Designing a minibinder against CbiX

A phenylalanine in a loop of CbiX, a cobalamin biosynthesis protein from Enterobacteriaceae, marks one edge of this site, which runs across valine-rich strands to a helix. All structures and binding outcomes here are computed predictions, not assay results.

Target, possibly one domain of the protein: MKLITLLNKHFDTDLKEYEDENGVNHPAIWVYEKGEDCEPVVVLKATEQPEIWKVGNVYSAITHNALLSETELKALVKAGKVMK

Starting 72-residue binder: SDLNSYKAVLAFLKLLIKGINPDAEKEFNKVVEEAIEEGKKAGLSKEETYELATQRAVKLARKVLREHLKNN

The predicted pose of the binder on its target:
Amino acid sequence: MKLITLLNKHFDTDLKEYEDENGVNHPAIWVYEKGEDCEPVVVLKATEQPEIWKVGNVYSAITHNALLSETELKALVKAGKVMK
Amino acid sequence: SDLNSYKAVLAFLKLLIKGINPDAEKEFNKVVEEAIEEGKKAGLSKEETYELATQRAVKLARKVLREHLKNN
Repeated sequence: MKLITLLNKHFDTDLKEYEDENGVNHPAIWVYEKGEDCEPVVVLKATEQPEIWKVGNVYSAITHNALLSETELKALVKAGKVMK
Repeated sequence: SDLNSYKAVLAFLKLLIKGINPDAEKEFNKVVEEAIEEGKKAGLSKEETYELATQRAVKLARKVLREHLKNN
């Protein structure tokens, strides 16, 4: 199951670019609480490694310390659903 | 407002950890609080302190996930 499909079970998502501090745009998944479209919970930012996501927010100065694999993110989101 | 921006990533990680193992939420809060105190003691900037807290939160998330997968 794709990451965005799992995310959409619990969140609303938007596939739009994220502009970094150097003005460069990157593919990203913007994640919102269900029913929200203004302030994201997090932004999952694409990296040069297609299976690695940088977890941040729209104002992110948190640059390198929240790198998670797509497999890890899927497992975390899936497990969180089951426990609730 | 800048502080709230850094806290969003931590809140997301906490939500995921809590969903896996509700008992891990207390450990998450402790890990983050200790990292913030260490950063302040070491004279780190707010950004450096929250990067430290995020590193430790990710480490905990991986540990919680690993333990979950072993037991399930």

The binder's helix 1 lies against target Phe11, Val42 and Leu76, while its helix 3 meets target Asn65, Ala66 and Glu72. Each round edits the parent sequence, meaning the best binder so far, and is compared with it.

Round 1 is Leu15Arg, and predicted binding improves greatly. The helix 1 leucine rests on target Phe11. Arginine keeps that contact and adds a salt bridge to target Glu33. The pose also shifts, bringing binder Asp2, Ser5 and Val9 against target Tyr59, Asn57 and Val42, so the gain may have several sources. This becomes the parent sequence.

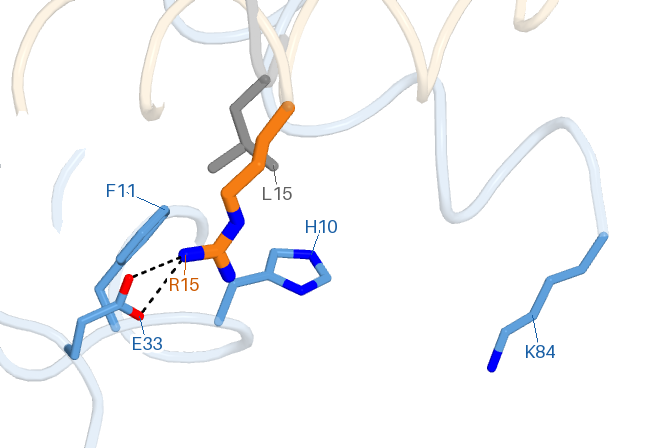
Leu15Arg near target Phe11 and Glu33, with the old side chain gray, the new one orange and target residues blue. In every panel, a dashed line is a polar contact in that particular model; the discussion ignores those that don't recur across predictions.

For Ala8Ile in round 2, the binding outlook is strongly negative. Alanine in helix 1 sits against target Val41, whereas isoleucine meets target Asn57, and binder Val9 loses its packing on target Val42 and Asn57. The branched side chain probably needs more room than this spot offers.

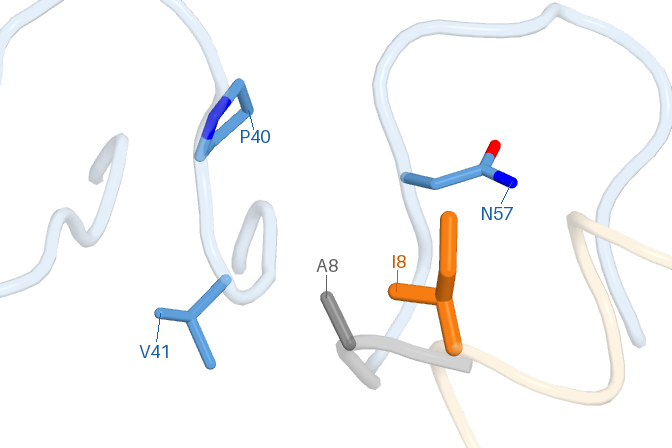
Ala8Ile with target Pro40, Val41 and Asn57.

In round 3, Ala61Ile is predicted to bind about as well as the parent sequence. Both side chains reach from helix 3 to target Leu76, and helix 1 trades some contacts for others. Extra hydrocarbon seems tolerated but unrewarded, so alanine stays.

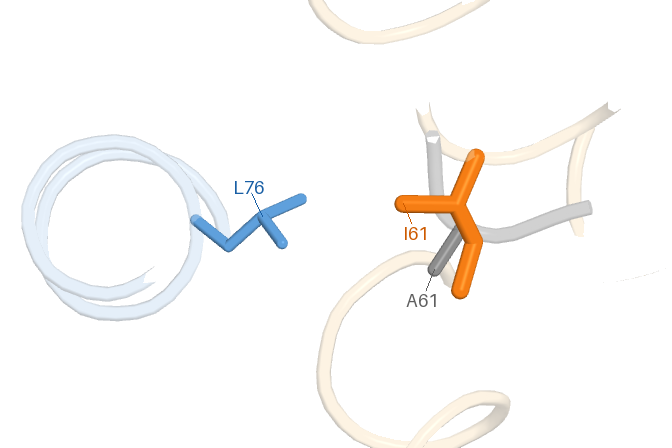
Ala61Ile beside target Leu76.

Round 4 combines Asp2Asn/Leu13Gln/Glu51Arg, and the computed verdict is a badly impaired binder. In the parent sequence these residues touch target Tyr59, Val55 (only just) and Ile62, respectively. The variant has no reliable placement, and the charge reversal cannot be separated from the other edits.

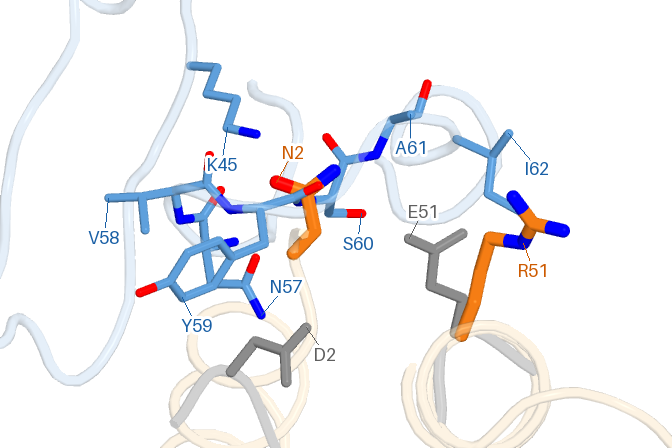
Glu51Arg and Asp2Asn laid onto the earlier pose, near target Tyr59, Ala61 and Ile62.

With Glu51Gln alone in round 5, predicted binding worsens. The helix 3 glutamate lies against target Ile62, while glutamine only grazes target Thr63 and Asn65. Binder Val9 and Ala61 also lose contact with target Val42 and Leu76. The two side chains are similar in size, so the negative charge may matter.

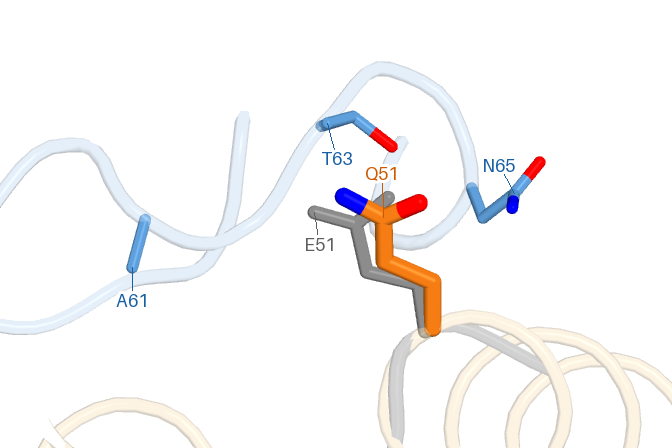
Glu51Gln near target Ala61, Thr63 and Asn65, with the old binder laid onto the new pose.

Round 6 brings Arg15Met, with a neutral binding outlook. Methionine keeps the contact with target Phe11 but gives up the salt bridge to target Glu33, and the pose shifts again. The bridge therefore looks dispensable. What arginine and methionine share, and leucine lacks, is a long, flexible chain, which may fit better against the ring. Arginine stays.

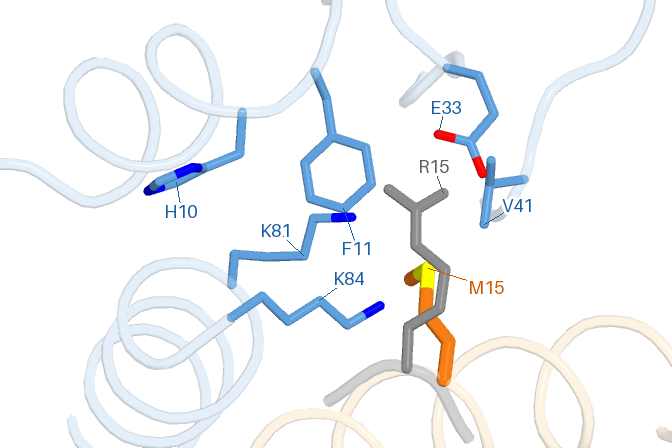
Arg15Met near target Phe11 and Glu33.

Ala61Arg, in round 7, is predicted to bind far worse than the parent sequence. Alanine touches target Leu76, but with arginine no dependable pose emerges. Since isoleucine is tolerated here, the likely trouble is greater length or a charge pushed against a nonpolar surface.

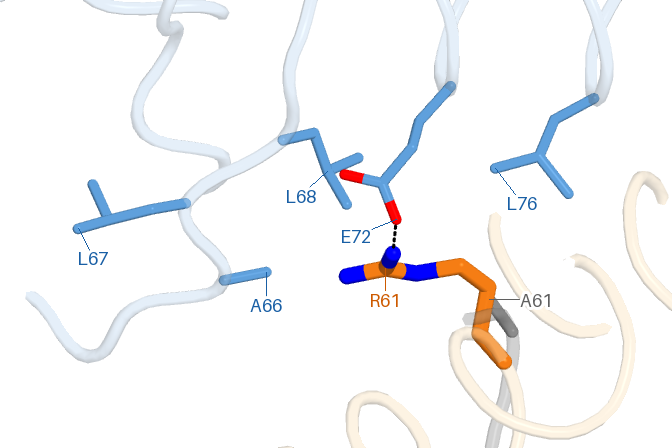
Ala61Arg near target Leu68, Glu72 and Leu76.

For Phe12Met in round 8, the computed verdict is a severely impaired binder. The helix 1 phenylalanine nestles against target Phe11 and Val42, whereas the variant cannot be placed with confidence. Methionine is also hydrophobic, which suggests that the flat, rigid ring itself matters.

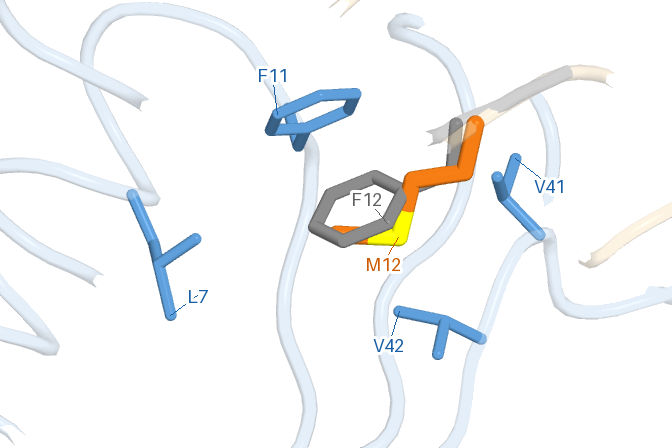
Phe12Met near target Phe11, Val41 and Val42.

Round 9 is Ser5Gln, and predicted binding worsens. Serine in helix 1 touches target Asn57 and Tyr59, while glutamine keeps only the tyrosine. A longer side chain may sit awkwardly so close to this loop.

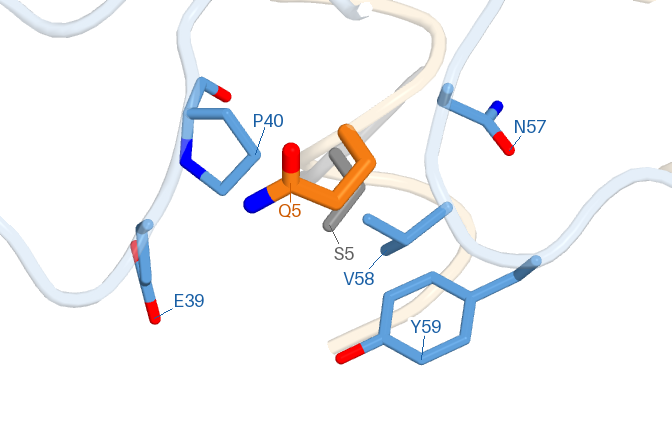
Ser5Gln near target Asn57 and Tyr59.

For Leu16Pro in round 10, the binding outlook is very poor. Leucine covers target Leu76 and Val77, while proline meets target Leu76 and Ala79. Binder Arg15 loses target Phe11, and binder Ile20 and Ala61 both lose target Leu76. Proline lacks a backbone NH and probably distorts helix 1 at this point.

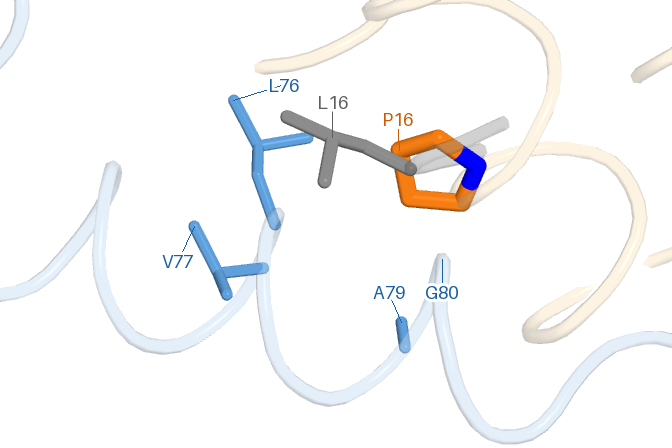
Leu16Pro with target Leu76, Val77 and Ala79.

In round 11, Ala8Leu/Phe12Tyr/Arg62Ile is predicted to bind much worse than the parent sequence. The original alanine touches target Val41, and the phenylalanine target Phe11 and Val42. Arg62, on helix 3, forms a salt bridge with target Glu72 and a hydrogen bond to the backbone of target Leu67, neither possible for an isoleucine side chain. No convincing pose remains, and any of the edits could be responsible.

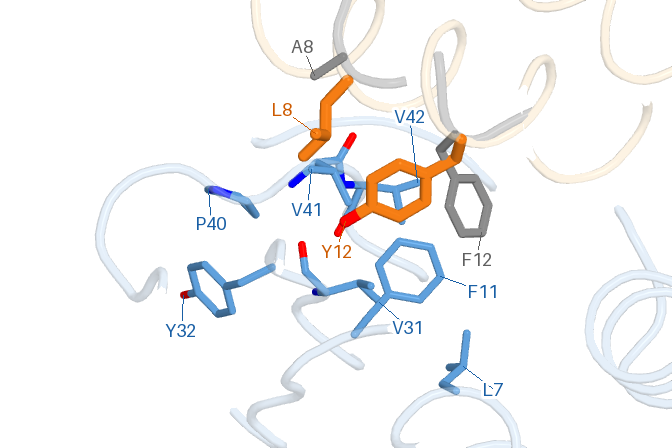
Phe12Tyr and Ala8Leu laid onto the earlier pose, near target Phe11, Val41 and Val42.

Round 12 tests Gln55Glu, and the computed verdict is an improved binder. This helix 3 position lies against target Asn65 both before and after, so the contacts do not explain the gain. The edit joins Leu15Arg in the parent sequence.

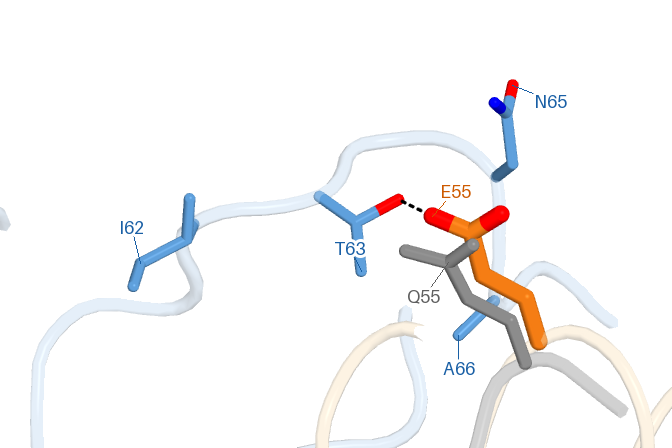
Gln55Glu near target Thr63, Asn65 and Ala66.

With Ser5Ala/Leu16Asn/Thr54Gly in round 13, predicted binding worsens sharply. Beforehand, the serine touches target Asn57 and Tyr59, the leucine covers target Leu76 and Val77, and the threonine grazes target Val55 and Ala66. The variant has no trustworthy pose. Asparagine suits a nonpolar patch poorly and glycine can loosen helix 3, but neither effect is isolated.

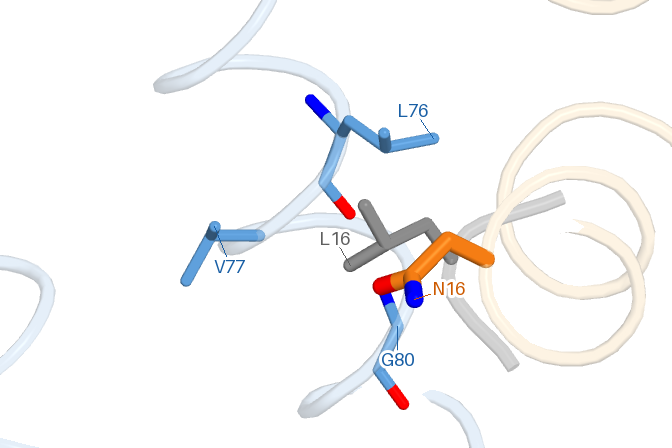
Leu16Asn near target Leu76, Val77 and Gly80.

For Ser5Ala/Val9Pro/Glu51Asp in round 14, the binding outlook is positive. Alanine keeps target Tyr59 but drops Asn57, and proline keeps target Gly56 and Asn57 but drops Val42. Glu51, which in the current parent sequence hydrogen bonds to the backbone of target Ile62 and Thr63, gives way to an aspartate that only brushes that loop but retains the charge. These thinner contacts do not account for the gain, and no single edit can take credit. All three enter the parent sequence.

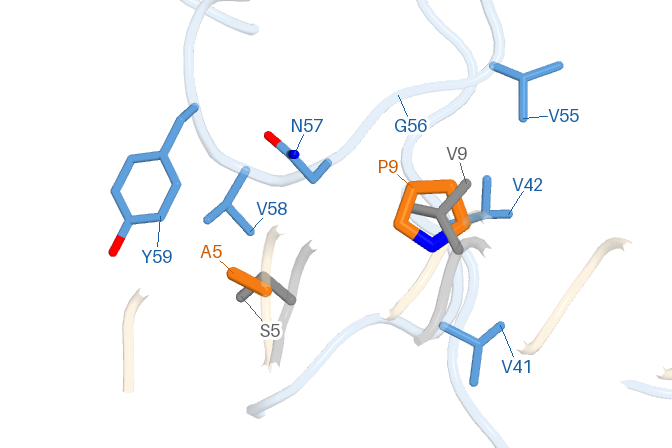
Val9Pro and Ser5Ala near target Gly56, Asn57 and Tyr59.

Glu47Asp, in round 15, is predicted to bind much like the parent sequence. The helix 3 glutamate hydrogen bonds to the backbone of target Ala61, while the shorter aspartate only skims target Tyr59, Ser60 and Ile62. Binder Thr54 gains packing on target Val55 as binder Asp2 loses target Tyr59. The hydrogen bond appears optional, but glutamate stays.

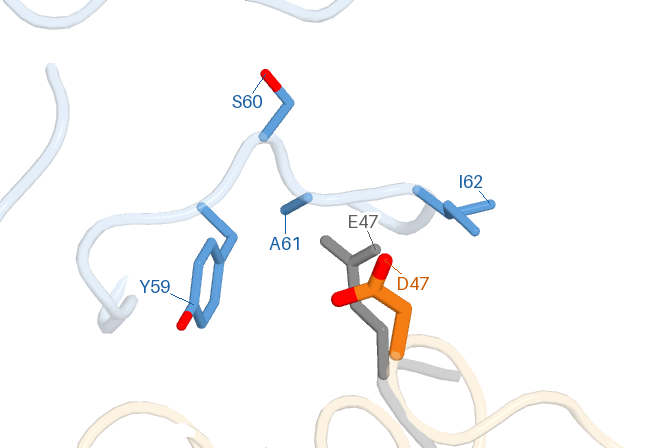
Glu47Asp with target Tyr59, Ser60, Ala61 and Ile62.

For Glu48Ile in round 16, the computed verdict is an equivalent binder. Glutamate in helix 3 leans on target Ile62, whereas isoleucine makes no lasting contact. This position seems to contribute little, and the edit is not kept.

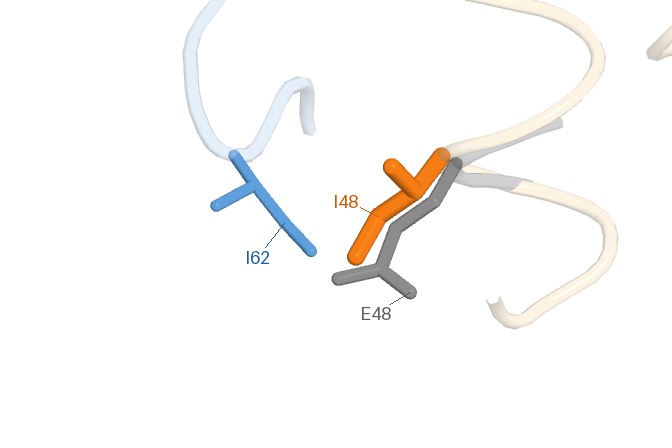
Glu48Ile beside target Ile62.

The best design overall comes from round 14 and carries Ser5Ala/Val9Pro/Leu15Arg/Glu51Asp/Gln55Glu. It is predicted to bind far better than the start, with a confidently modelled interface.

Final binder: SDLNAYKAPLAFLKRLIKGINPDAEKEFNKVVEEAIEEGKKAGLSKEETYDLATERAVKLARKVLREHLKNN

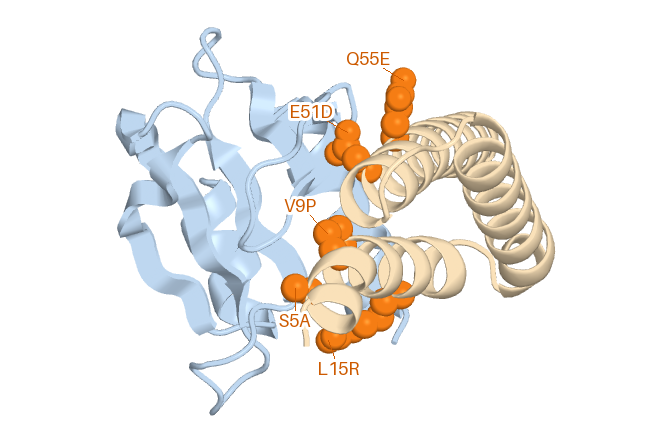
The final complex, with the target pale blue, the binder pale orange and side chains that differ from the start as orange spheres.

The predictions favor a hydrophobic core with phenylalanine at binder position 12 against target Phe11 and Val42, and leucine at 16 on target Leu76 and Val77. Position 15 does best with a long, flexible arginine or methionine beside target Phe11. Binder Ile20, Val58 and Leu65 extend the nonpolar surface, and Arg62 pairs with target Glu72, though none is tested alone.

Around that core, the predictions favor small residues at binder positions 5 and 8, alanine or isoleucine at 61, glutamate at 55 and probably an acid at 51, while 47 and 48 look forgiving. They argue against bulk at 5 or 8, losing the ring at 12, arginine at 61 and proline at 16, although proline at 9, nearer the start of the same helix, is accommodated in the best design.